# Nanobody replacements against an NTF2 family protein

The target was a nuclear transport factor 2 (NTF2) family protein from Alphaproteobacteria, or possibly one domain of it. Its site consisted mainly of β-strands, with some adjoining loops.

Target sequence: MSLKHSFAQLKAQGYDHSDIHEIKACITGADTAWAGMKFTRLTAAGTPLPPKDRASGYDLKKFEDGWRIVKLTGADAGKPLVCPVAQ

Starting nanobody, a 120-residue VHH numbered sequentially: QVQLQESGGGLVQAGGSLRLSCAASGSTSGIIVMGWYRQAPGKQRELVAAIILGIITMYANSVKGRFTISRDNAANTVYLQMNSLKPEDTAVYYCNVQLQSRGGGLYNYWGQGTQVTVSS

The two are predicted to dock like this:
Amino acid sequence: MSLKHSFAQLKAQGYDHSDIHEIKACITGADTAWAGMKFTRLTAAGTPLPPKDRASGYDLKKFEDGWRIVKLTGADAGKPLVCPVAQ
Amino acid sequence: QVQLQESGGGLVQAGGSLRLSCAASGSTSGIIVMGWYRQAPGKQRELVAAIILGIITMYANSVKGRFTISRDNAANTVYLQMNSLKPEDTAVYYCNVQLQSRGGGLYNYWGQGTQVTVSS
């Protein structure tokens, strides 16, 4: 199943937007970085969609024209955001 | 170590605009994230906007379309342009900087806060 299928299911549950509560980022190598965030998914009325606490992680790479996200790595919402160990 | 100097807060009528600034000084190499948080009385501090690695911007949903974060990398200064202000935006606004030291340690620095008051 694709990401489009997952978003369609979220919309069916009333998903409208996310509120971001926490952001952390770090350099993990010469041209690599990581970013993570904690967030809550909300309906248009502002009601949280369970589970209330969610987290995501992102690998970034520096290219000639700037930084880009190159991978979604996930994160554990029940734990502090922690930078990956380099190498 | 980093010192943060915030400015630009004040009293404004609903529908008005303010621009907040936060200048970072000291050992500023290694700054990864600059951003703004706010806290109203009796409420938890919340993220308003952040800029990661100078390029990735993020906003609280309540301020999207009204607020714009930007960074002057040469001056190590972050700005928050706040347009179409509402009484609900009334809060103390705090500048936040996340920095990674040469040893890999991650540090958060916070400004003293600047009051924004929006009257009806």
């Amino acid at each position: 199943m694709s990401l489009k299928h997952s978003f369609a299911q979220l919309k069916a549950q009333g998903y409208d937007h996310s509120d971001i509560h926490e952001i952390k980022a770090c350099i993990t190598g010469a041209d690599t970085a990581w970013a993570g965030m904690k967030f809550t998914r909300l309906t248009a009325a502002g009601t949280p969609l369970p589970p209330k606490d969610r987290a995501s992680g992102y690998d970034l790479k520096k290219f000639e024209d700037g930084w880009r996200i190159v991978k979604l790595t996930g994160a554990d919402a029940g734990k502090p955001l922690v930078c990956p160990v380099a190498q | 170590q980093v010192q943060l100097q915030e400015s630009g807060g004040g009293l404004v009528q609903a529908g008005g605009s303010l621009r907040l600034s936060c200048a970072a000084s000291g050992s500023t190499s290694g700054i990864i994230v600059m951003g703004w948080y706010r806290q109203a009385p009796g409420k938890q501090r919340e993220l308003v906007a952040a800029i990661i690695l100078g390029i990735i911007t993020m906003y609280a949903n309540s301020v999207k379309g009204r607020f714009t974060i930007s960074r002057d990398n040469a001056a190590n200064t972050v700005y928050l342009q706040m347009n179409s202000l509402k009484p609900e935006d009334t809060a103390v606004y705090y500048c936040n900087v996340q920095l990674q030291s040469r040893g890999g340690g991650l540090y958060n620095y916070w400004g003293q806060g600047t009051q924004v008051t929006v009257s009806s």

The starting design lay along the target's H17–I27 stretch and reached W67 with CDR2. Each mutant was built on, and compared with, the best design so far, called the incumbent. All structures and binding effects were predicted rather than measured, and may be mistaken.

## CDR1 and CDR2 at the target backbone

Judged against the starting design, the I32T mutant's predicted hold on the target was firmer. In CDR1, isoleucine had rested against target A25 and I27. Threonine kept the A25 contact and hydrogen-bonded to that residue's backbone, as did binder Q98. A small polar side chain plausibly suited the exposed backbone of this strand. The mutant became the incumbent.

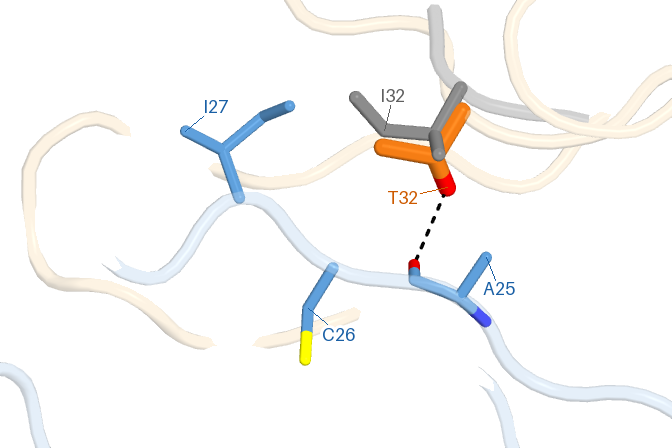
I32T beside target A25, C26 and I27, with the old side chain gray, the new one orange and target residues blue. The close-ups each come from a single predicted structure, whose polar contacts are dashed; the text follows the consensus of the predictions, so the two can differ.

With I55L, predicted binding held steady versus the incumbent. This CDR2 residue still leaned on target W67 and now also met G66, but exchanging one aliphatic shape for another added no new chemistry. It was not kept.

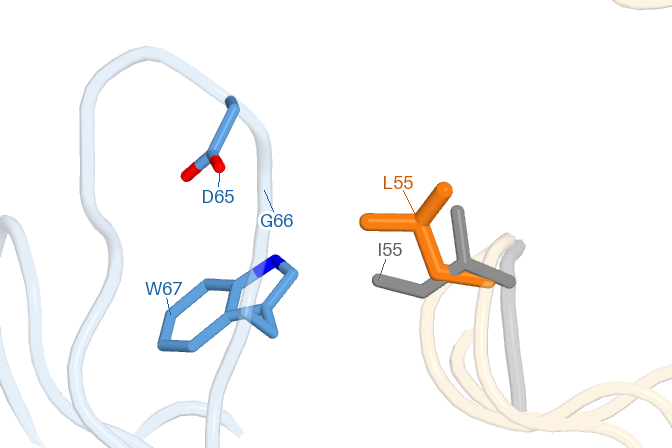
I55L with target D65, G66 and W67.

The modelled interaction benefited from I55E+G103S. Glutamate kept the contact with target W67, reached G66 and hydrogen-bonded to the W67 backbone, which an aliphatic side chain cannot do. Binder L47, in the framework, also gained a backbone hydrogen bond with target I20. CDR3 position 103 had no lasting contact before or after, so glutamate looked the likelier contributor, though it was not isolated. Both replacements were carried forward.

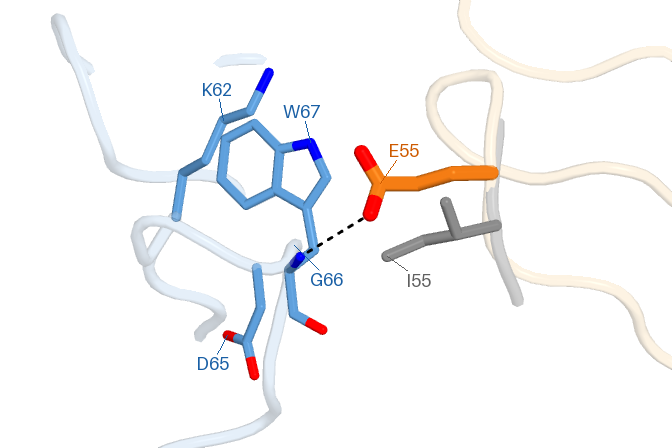
I55E with target K62, D65, G66 and W67.

## Nonpolar side chains of CDR2 and CDR3

The I52S+L106F mutant's predicted hold was far looser than the incumbent's. In CDR2, I52 had covered target I23, whereas serine only grazed A25. In CDR3, L106 had met target K24, C26 and C83, and phenylalanine retained just K24. Binder L47 also lost its backbone bond to target I20. Thinner nonpolar contact was a reasonable explanation, and the pair was dropped.

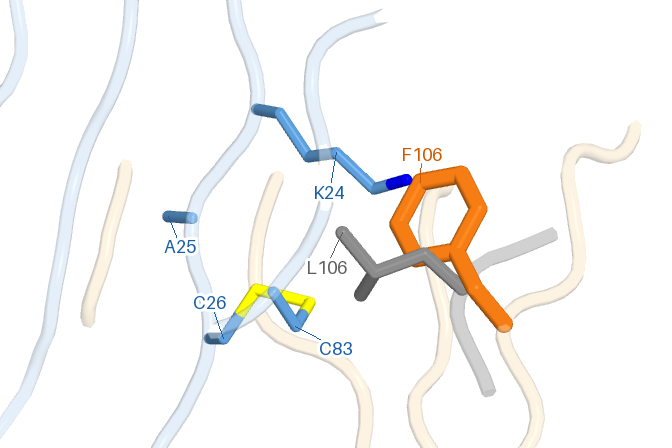
L106F with target K24, A25, C26 and C83.

With L53S+L106A, computed binding deteriorated. The CDR2 leucine had spanned target A25, A33 and W67, while serine merely brushed I27 and W67. Alanine at 106 scarcely reached target K24 and C83. Both side chains were probably too small to cover these surfaces, and the incumbent stayed.

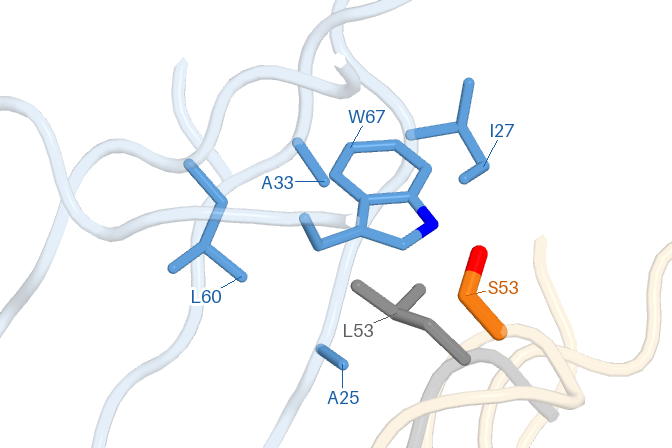
L53S with target A25, I27, A33, L60 and W67.

The predicted interaction was essentially unaffected by L53V+L106F, which was not adopted. Valine kept target W67 but gave up A25 and A33, and phenylalanine again met only K24. Binder V33 gained contact with target I23 and A25, perhaps compensating. Since L106F was tolerated here, I52S became the main suspect in the earlier large loss.

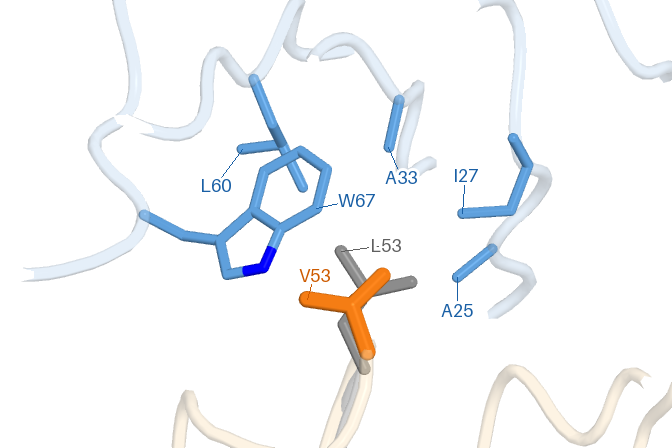
L53V with target A25, I27, A33, L60 and W67.

## CDR2 and the neighbouring framework

Judged against the incumbent, M58P+G105E had a firmer predicted hold. The CDR2 methionine had touched target M37, whereas proline only skimmed I23, and CDR3 position 105 made no lasting contact in either form. Binder V33 gained target A25 while binder L53 lost A25 and A33. These contacts did not explain the improvement. Both replacements were kept.

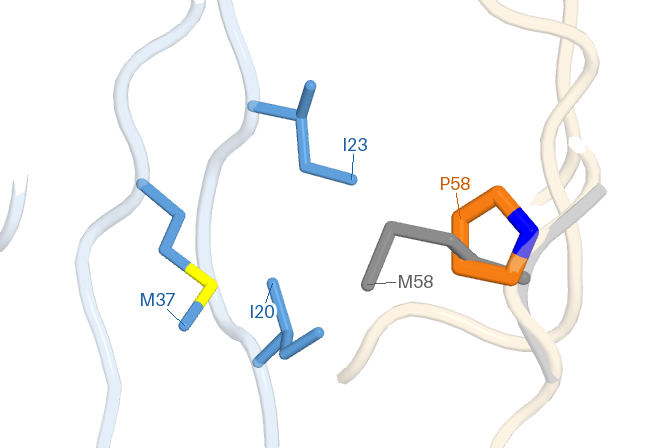
M58P with target I20, I23 and M37.

With I52T+P58N, modelled binding declined. Threonine made only glancing contact with target I23 and A25, while asparagine settled against I20 and I23. In the framework, binder Y37 lost target E22 and its hydrogen bond to the I23 backbone, and binder Q44 lost target H21. The new contact at 58 apparently did not offset those losses, and the mutant was set aside.

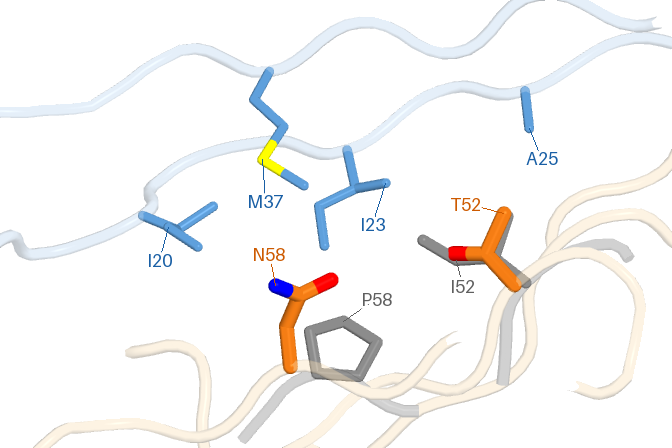
P58N and I52T with target I20, I23, A25 and M37.

The predicted interaction suffered with L53D+G104R. Aspartate left target W67 for I27. In CDR3, where glycine had hardly reached the target, arginine hydrogen-bonded to the backbone of T28 and P84 and lay against T28, C83 and A86. However, binder I52 lost target I23, and binder E55 traded the W67 backbone for a bond to its side chain. A charge on this nonpolar patch may have outweighed the arginine's contacts. Neither replacement was retained.

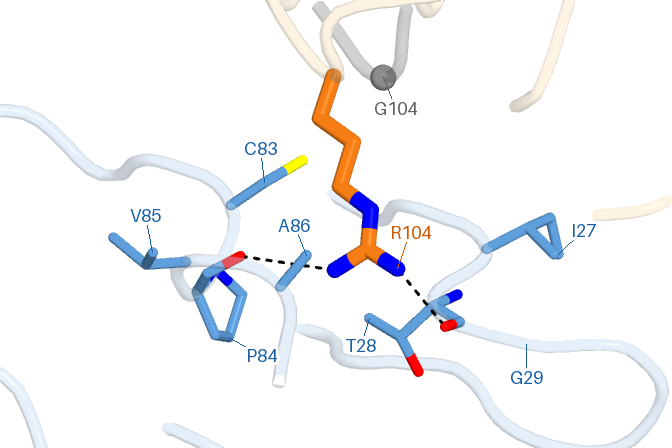
G104R with target I27, T28, G29, C83, P84, V85 and A86.

The E55V+P58F mutant's computed hold was looser than the incumbent's. Valine still touched target W67 but gave up glutamate's backbone hydrogen bond and a salt bridge to target K62, seen in this comparison. Phenylalanine covered target I20, I23 and M37, yet binder Y37 and Q44 lost the same contacts as with I52T+P58N. Added nonpolar contact seemed a poor exchange, and the incumbent stood.

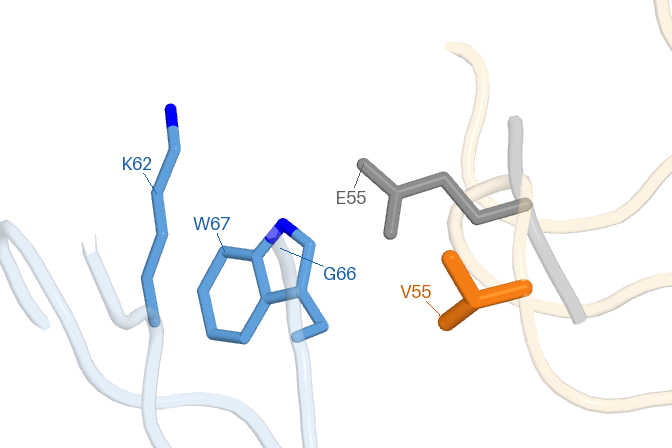
E55V with target K62, G66 and W67.

With I52V+L53Y, predicted binding deteriorated sharply, and the pair was discarded. Tyrosine spread across target A25, I27, A33 and W67, but valine only grazed I23, A25 and A35. The Y37 and Q44 framework contacts went again, this time with proline still at 58. Even a modest shortening of I52 may have unseated the binder, although the tyrosine could have shared the blame.

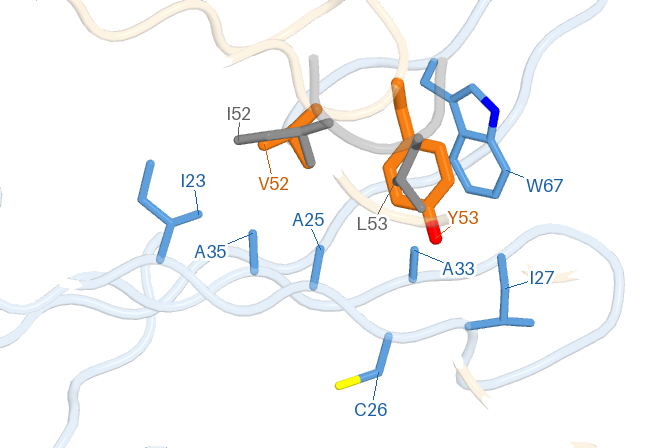
L53Y and I52V with target I23, A25, C26, I27, A33, A35 and W67.

The modelled interaction suffered with I56A alone. This CDR2 isoleucine had only brushed target L60 and W67, and alanine made no lasting contact. Further off, binder Y37 lost target E22 and binder R45 lost its backbone hydrogen bond to target H21. The effect may therefore have been indirect, through the seating of CDR2. Isoleucine was retained.

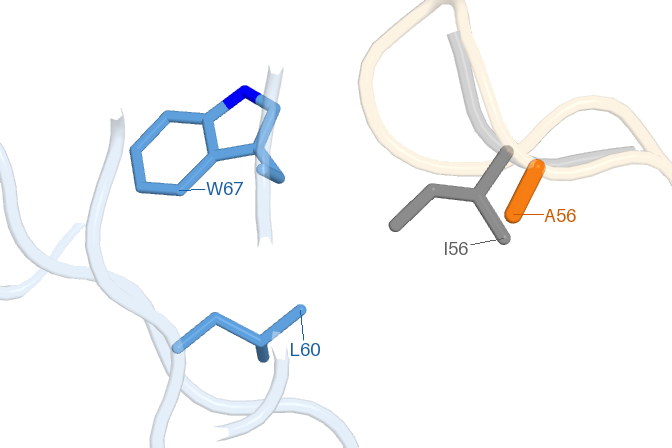
I56A with target L60 and W67.

## CDR3, CDR1 and the edges of the site

Judged against the incumbent, the predicted hold of L53F+Q98I was neither firmer nor looser. Phenylalanine extended the contact at 53 from target W67 to A25, C26, I27 and A33. In CDR3, isoleucine stayed against target K24 but could not make glutamine's hydrogen bonds to the I23 and A25 backbone. Gain and loss may have cancelled, and the mutant was not adopted.

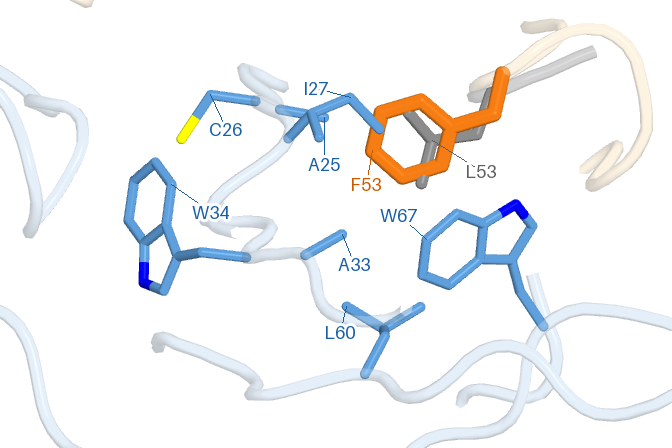
L53F with target A25, C26, I27, A33, W34, L60 and W67.

With G30N+T32I, computed binding stayed level. CDR1 position 30 had no lasting contact either way. Isoleucine still met target A25, but the hydrogen bonds to its backbone from binder positions 32 and 98 disappeared. Given the earlier I32T gain, this suggested that threonine's advantage depended on context or that G30N compensated. The incumbent kept G30 and T32.

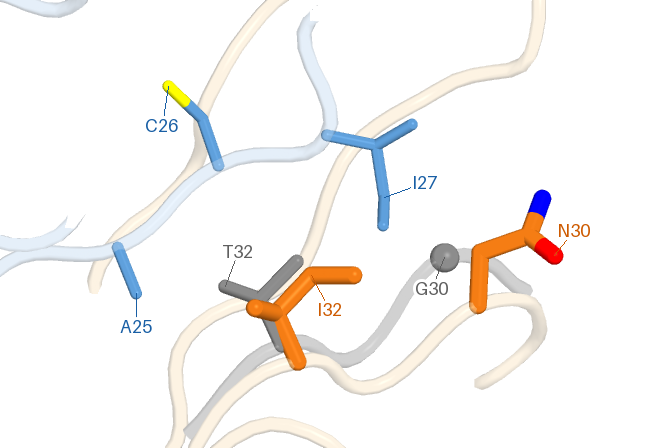
T32I and G30N with target A25, C26 and I27.

The predicted interaction suffered with L53F+Q98F, which was rejected. F53 covered the same broad patch as before, and F98 touched target K24 without glutamine's backbone bonds. This mutant differed from L53F+Q98I only at 98, so the ring there was the poorer fit, perhaps through its bulk. The contacts did not distinguish the two residues.

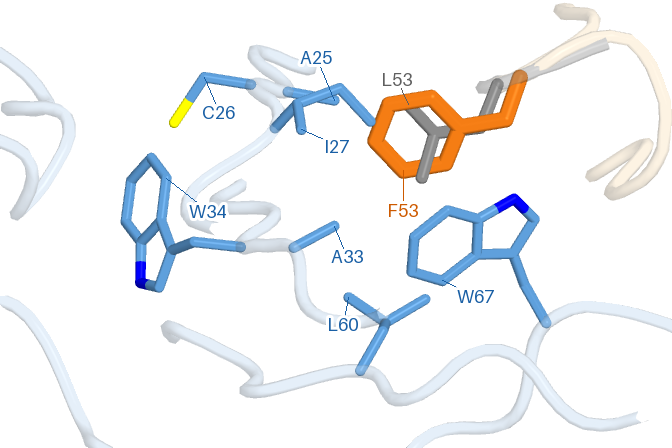
L53F, from the Q98F pairing, with target A25, C26, I27, A33, W34, L60 and W67.

Judged against the incumbent, S101L+N108D had a firmer modelled hold. Neither CDR3 position had made lasting contact, and L101 still made none, but D108 formed a salt bridge with target K24. Binder S103 also gained a backbone hydrogen bond with target Q87. Charge pairing was the most direct explanation, though an effect of leucine on the loop could not be excluded. Both replacements were carried forward.

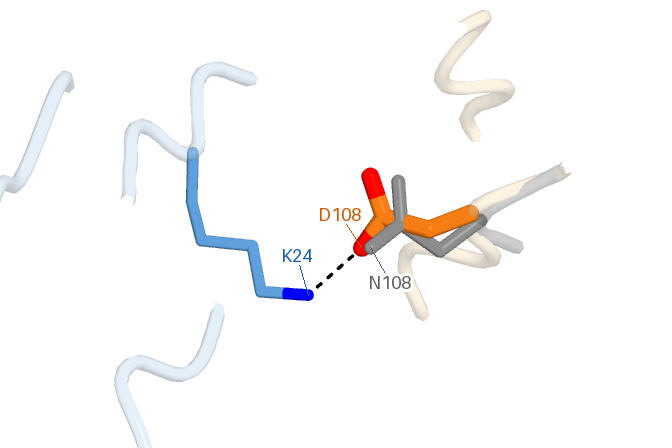
N108D with target K24.

With T32V+E55W, predicted binding fell. Valine lacked threonine's hydroxyl and only skimmed target A25. Tryptophan lay across target D65, G66 and W67 but lost the bond to the W67 backbone, and the bond from binder S103 to target Q87 also vanished. Greater bulk apparently did not replace the polar contacts, and the incumbent remained.

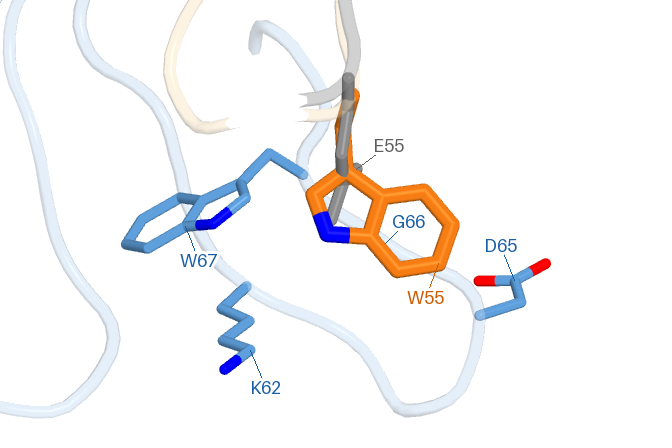
E55W with target K62, D65, G66 and W67.

## The final design

The best design was I32T+I55E+M58P+S101L+G103S+G105E+N108D. Its predicted binding was far better than the starting design's, and its interface was modelled with confidence.

Final sequence: QVQLQESGGGLVQAGGSLRLSCAASGSTSGITVMGWYRQAPGKQRELVAAIILGEITPYANSVKGRFTISRDNAANTVYLQMNSLKPEDTAVYYCNVQLQLRSGELYDYWGQGTQVTVSS

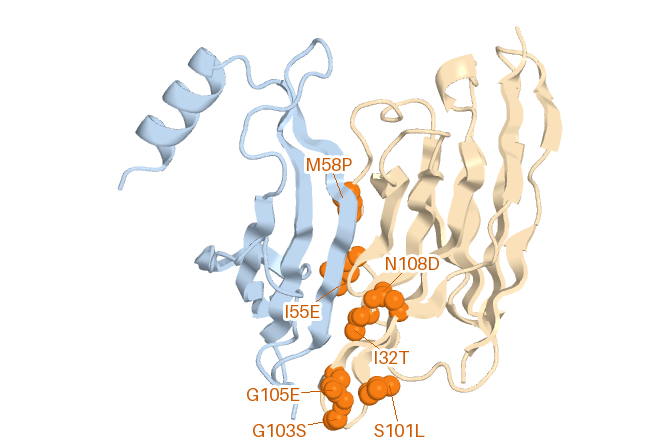
The whole final complex, with the target pale blue, the binder pale orange and side chains that differ from the start as orange spheres.

## What the target wants from a binder

The predictions favored a binder that hydrogen-bonded along the target's I20–I27 backbone, using the side chains of T32, Y37, Q98 and Q100 and the main chain of R45 and L47. They also favored acidic residues at binder 55, bonding to the target's W67 backbone, and at binder 108, pairing with target K24. Both arrived with partner replacements, so their individual credit remained an inference.

Among the binder's nonpolar positions, I52 against target I23 looked least forgiving, since every mutant that shortened it was predicted to bind worse, though none changed it alone. Position 53 suited a hydrophobic residue against target W67, with valine and phenylalanine each tolerated in one pairing. Leucine at 106 covered target K24, C26 and C83, and I56 was worth keeping despite its light contact. Proline at 58 accompanied a predicted gain that the contacts left unexplained.

The predictions argued against trimming 52 or 56, placing serine or aspartate at 53, and putting phenylalanine at 98. They also discouraged enlarging side chains merely to add contact, especially where the framework's contacts with target H21–I23 were lost in exchange.